Engineer: The site we are considering on the (S)-ureidoglycine aminohydrolase cupin domain-containing protein from Rhodotorula mixes aromatic rings and prolines with charged side chains and exposed backbone. How does an antibody Fv cover the greasy parts without stranding the polar ones?

The target sequence is: MSTTQTIQITKAVASQPLIDGFPGGQLLDFAAFPSSSGPATAGVYRNLGNVPQFDVAGYPEDEFKYVIDGEMAVVQGGKEMVALAGDLVYIPKGAAFTVLPTVFTAVFFSARAPAFTKAPRFSAQL

The starting heavy and light chains, each numbered sequentially, are: VH: EVQLEESGGGLVTPGGSLRLSCAASGYTFDSGMLSWVRQTPEKRLEWVAFIIPLINSMSYPDTVKGRFTISRDDAKNTLYLQMSSLQSEDTAMYYCTRDDFSDGYYWGRGTTLTVSS VL: QAVVTQESALTTSPGETVTLTCRSSTGAITEDTFRNWVQEKPDHLFTGLIGARNSRFAGVPVRFSGSLIGGKAALTITGAQTEDEAIYFCALLTVVSIVFGGGTKLTVL

Backbone model:
Amino acid sequence: MSTTQTIQITKAVASQPLIDGFPGGQLLDFAAFPSSSGPATAGVYRNLGNVPQFDVAGYPEDEFKYVIDGEMAVVQGGKEMVALAGDLVYIPKGAAFTVLPTVFTAVFFSARAPAFTKAPRFSAQL
Amino acid sequence: EVQLEESGGGLVTPGGSLRLSCAASGYTFDSGMLSWVRQTPEKRLEWVAFIIPLINSMSYPDTVKGRFTISRDDAKNTLYLQMSSLQSEDTAMYYCTRDDFSDGYYWGRGTTLTVSS
Amino acid sequence: QAVVTQESALTTSPGETVTLTCRSSTGAITEDTFRNWVQEKPDHLFTGLIGARNSRFAGVPVRFSGSLIGGKAALTITGAQTEDEAIYFCALLTVVSIVFGGGTKLTVL
């Protein structure tokens, strides 16, 4: 009964109330599965556009973002790049760039363990 | 319950280097907004570094930029502050903090750095 | 750089309502820039009280509340207790930096 060979459908992900990930960014992790390279997580992210830009020194994991609303704008190597609704963005692990304070919502798939759930954040250690 | 414990403080001469550590239990250093904050002998609180783990974004005030580096080791659940070119005005009690936004704002008990000849 | 100003000291009595304020030199404090209210007690014991969106943390007595009033951040203690005697700091996030106020010493007589 604990085996999860059943297809799982998460409805209306873009309408879910999100939680804070950092100032100006909210997200929620909806699904995760193990892989040979470590866990992978799917979720939704919203950039609120209400705080100054952040510089990313080296993105912690490989990630895809599919923009479903708004525009995602980043600067890398002095070049502004914009993704609109319907665009797929790949952020390689280690990428350095600046996130501009635009408003967007995206579904993401990240090579990390789930961390942004509505469950209380208690230590998993003994 | 989140608990933060700083270590590595001590007495250093001007120009010296020292690394502070902060061990965490209760939560991991993979989320939130993690900071080093110091309280000067004049009792003022000064932020000296923060890191946003989700996007690996680090920030420093101009007074320490180039001399201080914040980092973390997720496997050890430890936050670090590497300090170099220390000056007498860096004398303070140094605190590790974790801002979980609406969920909590956690402080350690601090570790003392004294920079003196 | 922003200067964050708080009352240097306030005096109240048990059972009274007291409000501490926090003001920024760069303009009105908003939900986006306000970070925390934190309490310092002897000996160097710092405890977070209020966080994002003026949320009161679990375990903090309900007599503590945070608000934004007239462009300032405010910490109100409704029915002050003698154990509330402490120094209270506000913290703001401004342009990728954290700025603390100078702290308010609250005396409860």
């Amino acid at each position: 009964m604990s085996t999860t060979q059943t297809i799982q459908i998460t409805k209306a992900v873009a309408s879910q109330p999100l939680i804070d990930g950092f100032p100006g960014g909210q997200l929620l992790d909806f699904a995760a599965f193990p892989s040979s390279s470590g866990p992978a997580t799917a979720g939704v992210y919203r950039n609120l556009g209400n705080v100054p830009q952040f510089d990313v020194a080296g993105y912690p994991e490989d990630e895809f973002k599919y923009v479903i609303d708004g525009e995602m704008a980043v600067v890398q190597g002095g070049k502004e790049m914009v993704a609109l609704a319907g665009d797929l963005v790949y952020i390689p692990k280690g990428a350095a760039f600046t996130v501009l304070p635009t408003v967007f919502t995206a579904v993401f798939f990240s090579a990390r363990a789930p961390a942004f759930t509505k469950a209380p954040r208690f230590s998993a250690q003994l | 319950e989140v608990q933060l414990e700083e270590s590595g403080g001590g007495l250093v001469t001007p120009g010296g280097s020292l690394r502070l550590s902060c061990a965490a239990s209760g939560y991991t250093f993979d989320s939130g907004m993690l900071s080093w904050v110091r309280q000067t002998p004049e009792k003022r609180l000064e932020w000296v570094a923060f890191i946003i783990p989700l996007i690996n974004s680090m920030s420093y005030p101009d007074t320490v930029k180039g001399r201080f580096t914040i980092s973390r080791d997720d496997a050890k659940n430890t936050l670090y502050l590497q300090m170099s070119s220390l000056q007498s005005e860096d004398t303070a009690m140094y605190y590790c903090t974790r801002d979980d936004f609406s969920d909590g704002y956690y402080w350690g008990r601090g570790t003392t750095l004294t920079v003196s000849s | 750089q922003a200067v964050v100003t708080q009352e240097s000291a306030l005096t109240t009595s048990p059972g009274e309502t007291v409000t501490l304020t926090c003001r920024s030199s760069t303009g009105a404090i908003t939900e986006d820039t306000f970070r925390n209210w934190v309490q310092e007690k002897p000996d160097h014991l710092f405890t977070g009280l209020i966080g994002a969106r003026n949320s009161r943390f679990a375990g903090v007595p309900v007599r503590f509340s945070g608000s934004l009033i007239g462009g300032k951040a405010a910490l109100t203690i409704t029915g002050a207790q003698t154990e509330d005697e402490a120094i209270y700091f506000c913290a703001l996030l401004t342009v990728v930096s954290i700025v603390f106020g100078g702290g308010t010493k609250l005396t409860v007589l």

Analyst: Every structure and binding outcome here is computed, not measured. Initially, heavy-chain Ile52, Leu54, Ile55 and Phe101 surround target Phe22, while light-chain Arg53 pairs with target Asp20.

Engineer: Would the heavy-chain Y27N+L54G+S57T variant outcompete the starting design?

Analyst: No, it is predicted to lose badly. Heavy-chain Leu54 originally lies against target Phe22, Leu27 and Phe116, Ser57 hydrogen-bonds to the target's Asp55 backbone, and Tyr27 has no consistent partner. The variant cannot be placed reliably, so its contacts are unknown. Removing leucine's hydrophobic bulk is a plausible cause, though not an isolated one.

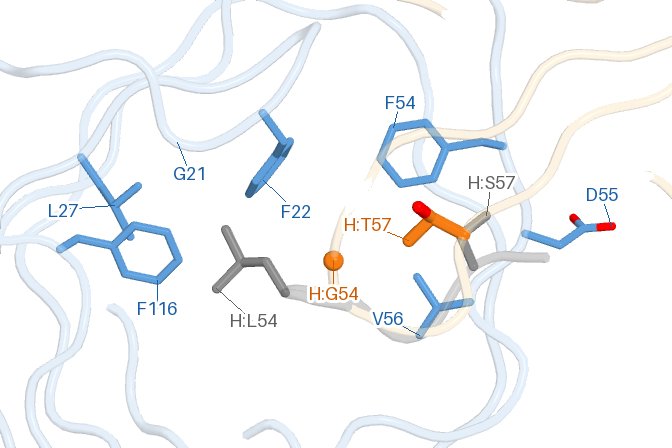
Heavy-chain L54G+S57T near target Phe22, Leu27, Asp55 and Phe116, with old side chains gray, new ones orange and target residues blue. Throughout, dashed lines are the polar contacts of just the one model drawn; the description keeps to bonds found in a majority of the models.

Engineer: If the heavy chain carried G26R+F101L, would binding get stronger?

Analyst: No, it is expected to weaken. Heavy-chain position 26 loses a faint touch on target Phe122. Leu101 meets the same target stretch as phenylalanine, Asp20 through Pro23, so the contacts explain little. A flat ring may cover that stretch better.

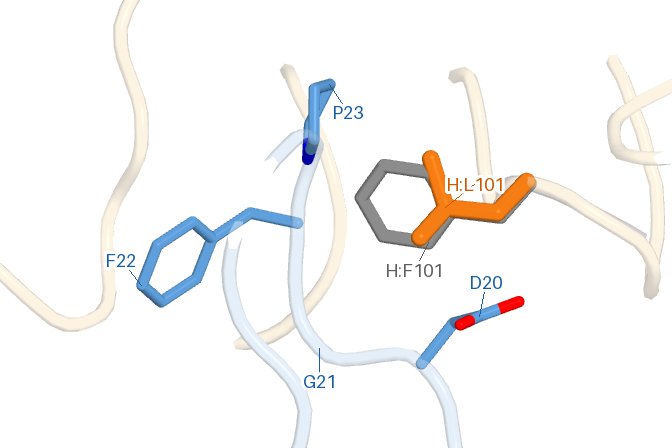
Heavy-chain F101L beside target Asp20, Gly21, Phe22 and Pro23.

Engineer: What is your verdict on heavy-chain S31W+I55Y: help, hindrance or neither?

Analyst: A major predicted hindrance. Heavy-chain Trp31 touches target Gly21, Phe116 and Arg121, but loses serine's hydrogen bond to Arg121. Tyr55 gives up target Phe54 and Val56, reaches Pro60 and hydrogen-bonds to Tyr59. The pose shifts, and heavy-chain Asn56 loses its bonds to the target backbone, suggesting that the added bulk unseats the loop.

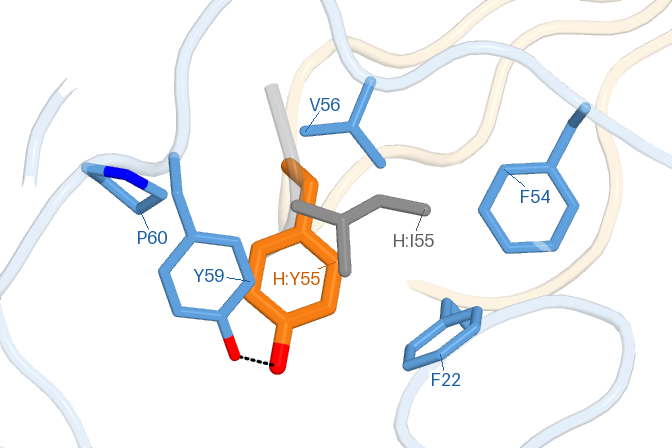
Heavy-chain I55Y among target Phe22, Phe54, Val56, Tyr59 and Pro60.

Engineer: Is light-chain D32E+T94N an upgrade?

Analyst: Yes, a predicted upgrade, and it becomes the incumbent. Light-chain Glu32 keeps aspartate's hydrogen bond to target Asn50 and also reaches Val51, while position 94 has no steady partner before or after. Glutamate's extra length may help, but neighbouring contacts also rearrange, so neither mutation takes sole credit.

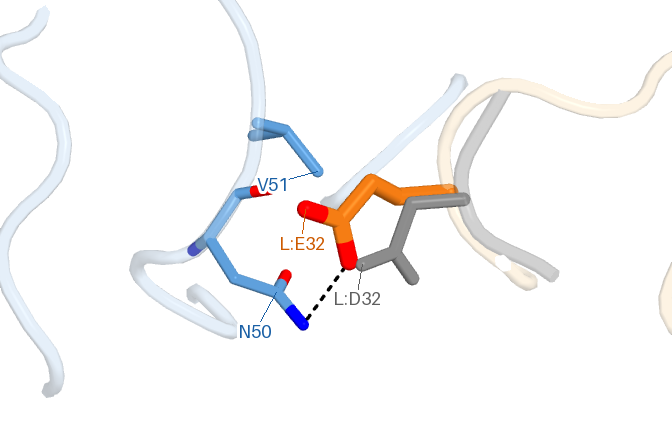
Light-chain D32E beside target Asn50 and Val51.

Engineer: What happens to binding if we go with light-chain F34H?

Analyst: Modelled binding improves, so this carries forward too. The phenylalanine makes no stable contact, whereas light-chain His34 rests against target Asp20 and Pro23. A smaller, polar ring probably suits a spot beside a carboxylate. Light-chain Val95 also gains target Phe22 and Val51, although heavy-chain Phe50 and Ile52 leave target Phe54.

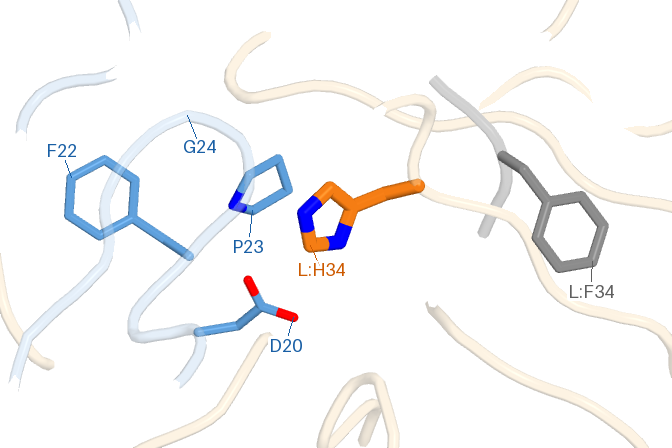
Light-chain F34H near target Asp20 and Pro23, with the old binder overlaid on the new pose.

Engineer: Would heavy-chain S31N+I55V+D100E outcompete the incumbent?

Analyst: Plausibly not; the predictions are evenly matched, so the incumbent stays. Heavy-chain Asn31 keeps target Phe116 but drops the hydrogen bond to Arg121, and position 100 loses a marginal contact with Phe122. Val55 meets target Phe22 and Phe54 just as isoleucine does, so a smaller branched side chain seems tolerable.

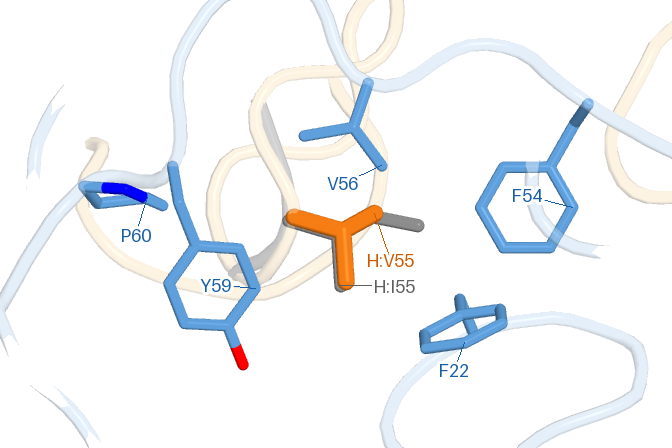
Heavy-chain I55V near target Phe22 and Phe54.

Engineer: With heavy-chain S102R, would binding strengthen?

Analyst: No, predicted binding stays about the same, and the mutation is not kept. Where serine has no regular partner, arginine reaches target Ile19 and hydrogen-bonds to the Thr117 backbone. Heavy-chain Phe101 loses target Asp20 and light-chain Asn94 loses Pro52, perhaps cancelling the gain.

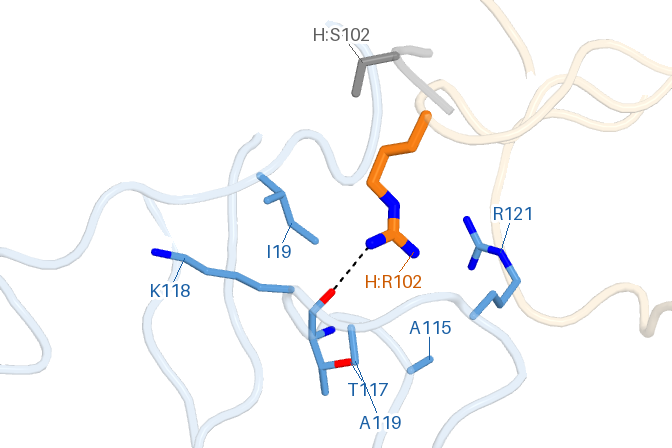
Heavy-chain S102R near target Ile19 and Thr117.

Engineer: How do you judge heavy-chain L54F?

Analyst: A hindrance, by prediction. The ring keeps leucine's contacts with target Phe22, Leu27 and Phe116 and adds Arg112, while light-chain Val95 loses target Phe22. I infer that leucine's shape fits this hydrophobic patch better than a broad, rigid ring does.

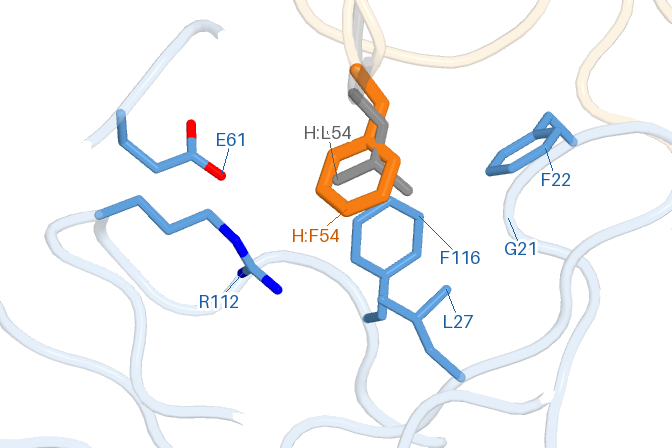
Heavy-chain L54F among target Phe22, Leu27, Arg112 and Phe116.

Engineer: Does heavy-chain Y106F upgrade the incumbent?

Analyst: No, it is a sideways move in the predictions and is set aside. The tyrosine leans on target Phe122, while the phenylalanine finds no lasting contact. That interaction apparently contributes little.

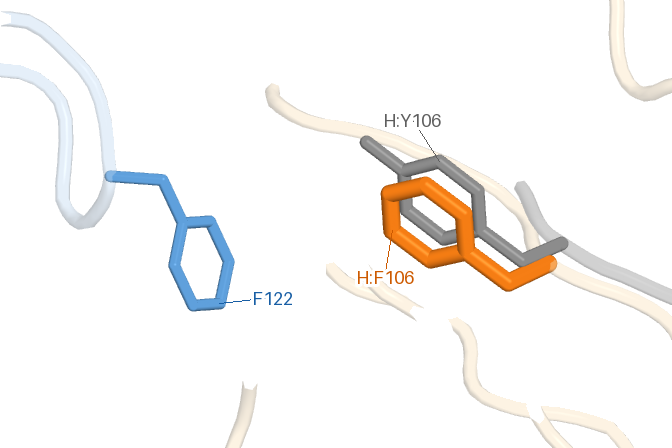
Heavy-chain Y106F near target Phe122.

Engineer: What happens with heavy-chain N56S+F101L plus light-chain V95H?

Analyst: Predicted binding gets much weaker. Heavy-chain Ser56 preserves asparagine's hydrogen bonds to the target's Ala57 and Gly58 backbone, but Leu101 loses target Pro23. Light-chain His95 keeps valine's partners, target Phe22, Val51 and Phe54, placing a polar ring among greasy groups, and His34 loses target Asp20. Either the lost coverage or the polarity could hurt.

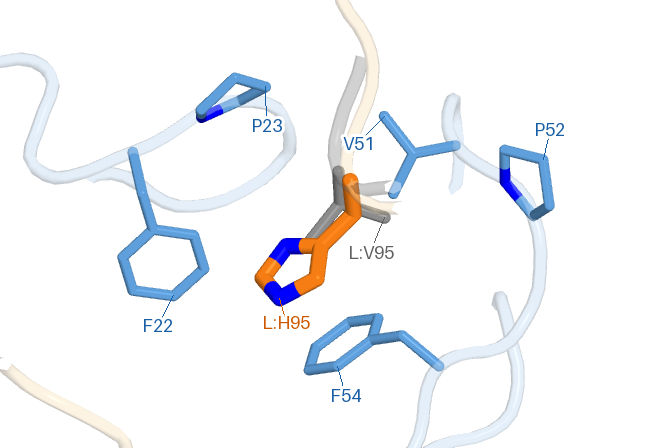
Light-chain V95H among target Phe22, Val51 and Phe54.

Engineer: Would light-chain V95A beat the incumbent?

Analyst: Probably not; they are computed to be about level, so valine stays. Alanine retains target Val51 and Phe54 but falls short of Phe22, while heavy-chain Ile55 picks up target Tyr59. A small nonpolar group seems sufficient here.

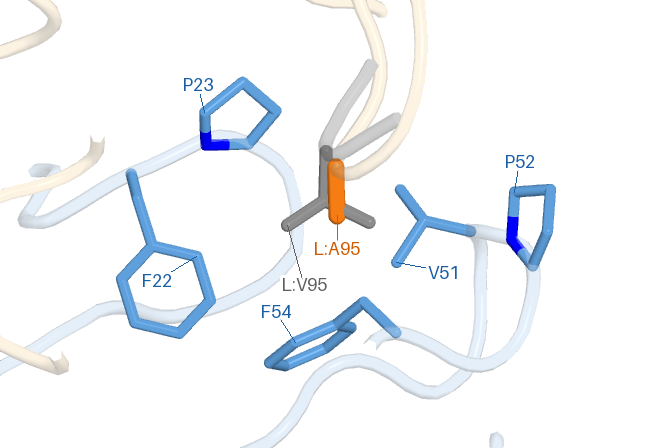
Light-chain V95A near target Phe22, Val51 and Phe54.

Engineer: If the heavy chain carried G26A+G32N+S102R, would it bind more strongly?

Analyst: Yes, it is predicted to, and all three mutations join the incumbent. Heavy-chain Gly32 only grazes target Gly21, whereas Asn32 hydrogen-bonds to the backbone of both Asp20 and Gly21. Arg102 again bonds to the target's Thr117 backbone, and position 26 stays out of contact. Some packing is lost, including heavy-chain Ser31 against target Phe116. Since S102R alone is neutral, asparagine's amide is the likeliest contributor, though the mutations may cooperate.

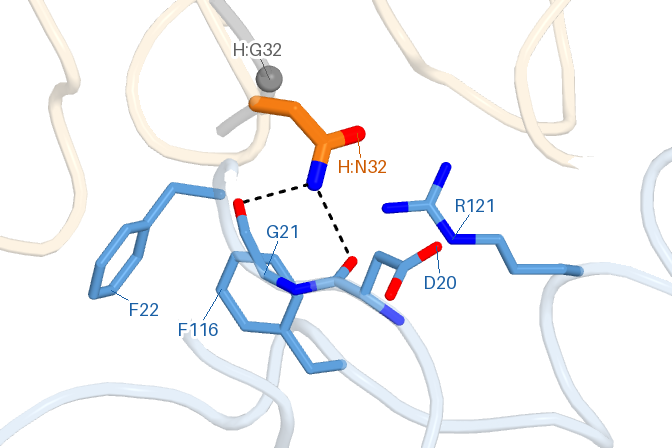
Heavy-chain G32N beside target Asp20 and Gly21.

Engineer: Is light-chain R53W+V96K a help, a hindrance or neither?

Analyst: An expected hindrance. Light-chain Arg53 forms a salt bridge with target Asp20, which tryptophan merely brushes. Lys96 keeps target Pro52 and bonds to the Gln53 backbone, but abandons valine's contact with Phe54. Losing the charge pair or the hydrophobic contact could each explain it.

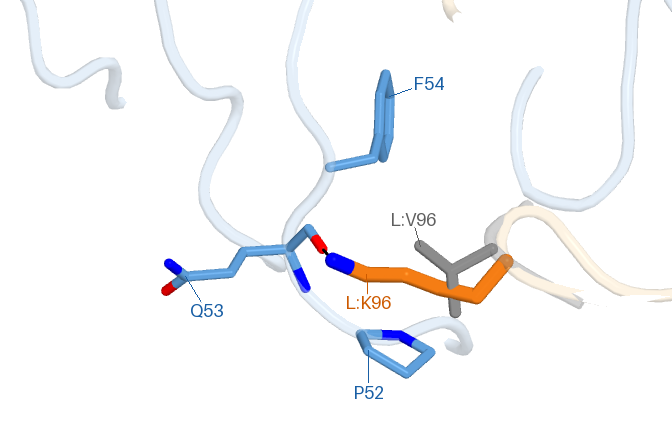
Light-chain V96K near target Pro52, Gln53 and Phe54.

Engineer: Is heavy-chain I55Y on its own an upgrade?

Analyst: No, it is a predicted downgrade. Tyrosine retains isoleucine's partners, target Phe22, Phe54 and Tyr59, and adds Tyr45 and Val56. Touching more residues evidently does not ensure a better fit. Given valine's apparent tolerance, I infer that this position prefers a compact aliphatic group.

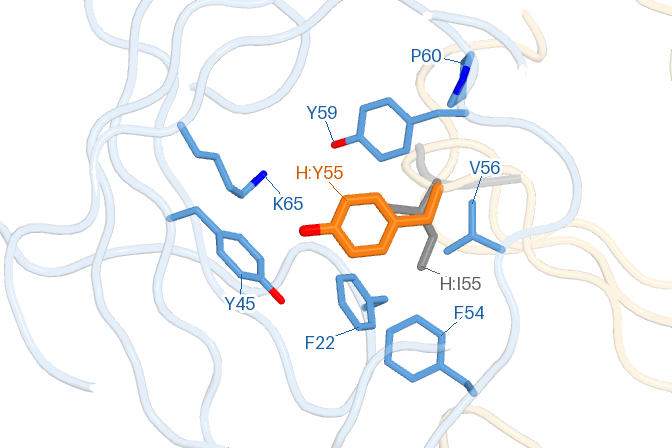
Heavy-chain I55Y among target Phe22, Tyr45, Phe54, Val56 and Tyr59.

Engineer: What if we go with heavy-chain F101V plus light-chain V95W?

Analyst: Modelled binding drops sharply. Heavy-chain Val101 keeps only target Asp20, giving up phenylalanine's contacts with Phe22 and Pro23. Light-chain Trp95 adds packing and a hydrogen bond to the backbone at target Pro23, but heavy-chain Ile55 loses target Phe22. Bulk on one side apparently cannot replace a ring removed from the other.

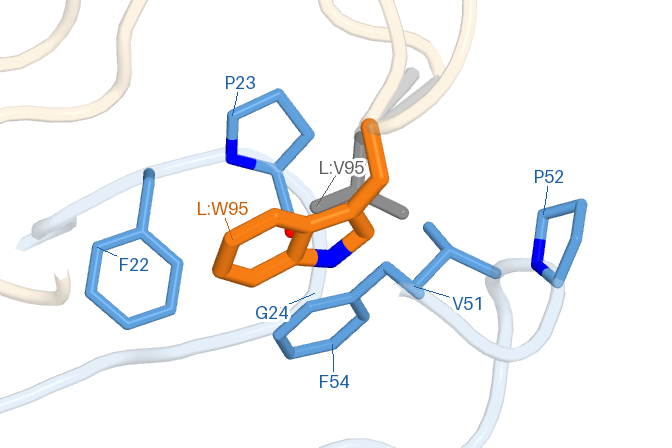
Light-chain V95W among target Phe22, Pro23, Val51 and Phe54.

Engineer: Would heavy-chain M33F+N56M plus light-chain V95Y outcompete the incumbent?

Analyst: No, it is expected to lose heavily. Heavy-chain Phe33 meets target Pro23 as methionine does. Met56 keeps the backbone-to-backbone bond with target Ala57 but loses asparagine's hydrogen bond to Gly58. Light-chain Tyr95 trades target Phe22 and Phe54 for Pro23. Both the missing bond and an oversized ring are suspects.

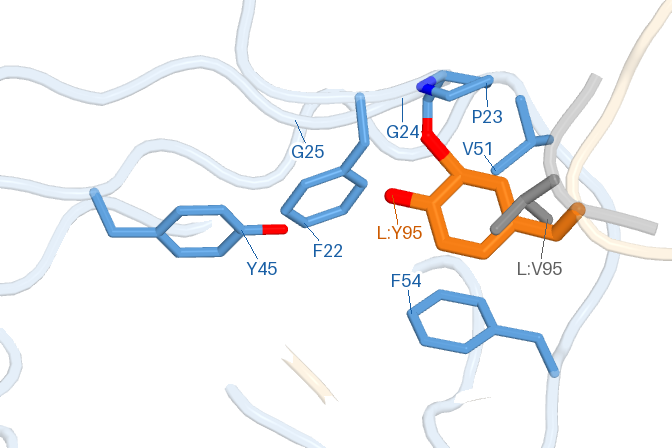
Light-chain V95Y near target Phe22, Pro23, Val51 and Phe54.

Engineer: With heavy-chain D30G+R102T plus light-chain V96P, would binding get stronger?

Analyst: No, it is predicted to weaken. Heavy-chain position 30 exchanges glancing contacts for a hydrogen bond from its backbone to target Arg121, but Thr102 loses arginine's bond to Thr117. Light-chain Pro96 leaves target Pro52 and Phe54, and Val95 loses target Phe22 and Phe54. Proline may distort that loop, though its effect is not isolated.

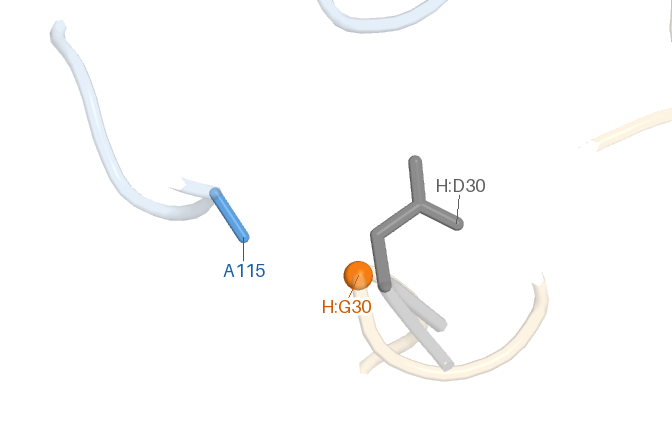
Heavy-chain D30G near target Ala115.

Engineer: Which design comes out best overall?

Analyst: The one combining light-chain D32E+F34H+T94N with heavy-chain G26A+G32N+S102R. It is predicted to bind far better than the start, with a confidently modelled interface.

Its sequences are: VH: EVQLEESGGGLVTPGGSLRLSCAASAYTFDSNMLSWVRQTPEKRLEWVAFIIPLINSMSYPDTVKGRFTISRDDAKNTLYLQMSSLQSEDTAMYYCTRDDFRDGYYWGRGTTLTVSS VL: QAVVTQESALTTSPGETVTLTCRSSTGAITEETHRNWVQEKPDHLFTGLIGARNSRFAGVPVRFSGSLIGGKAALTITGAQTEDEAIYFCALLNVVSIVFGGGTKLTVL

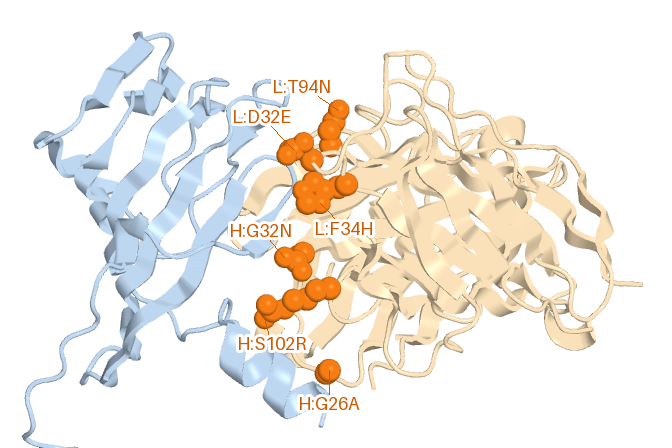
The final complex, with the target pale blue, the binder pale orange and side chains that differ from the start as orange spheres.

Engineer: So what does this target want from a binder?

Analyst: The predictions favor a fitted hydrophobic centre around target Phe22, Pro23 and Phe54. That means aliphatic side chains at heavy-chain 52, 54 and 55, methionine at heavy-chain 33, phenylalanine at heavy-chain 101, and small nonpolar groups at light-chain 95 and 96.

Around it they favor polar partners. Light-chain His34 and Arg53 attend target Asp20, and heavy-chain Asp103 forms a salt bridge with target Arg121. Heavy-chain Asn32, Asn56, Ser57 and Arg102 hydrogen-bond to the target backbone.

They disfavor aromatic rings at heavy-chain 54 and 55. Less certainly, because those mutations come in combinations, they also argue against shrinking heavy-chain Leu54 or Phe101, putting rings at light-chain 95, replacing light-chain Val96 with lysine or proline, and giving up the salt bridge to target Asp20.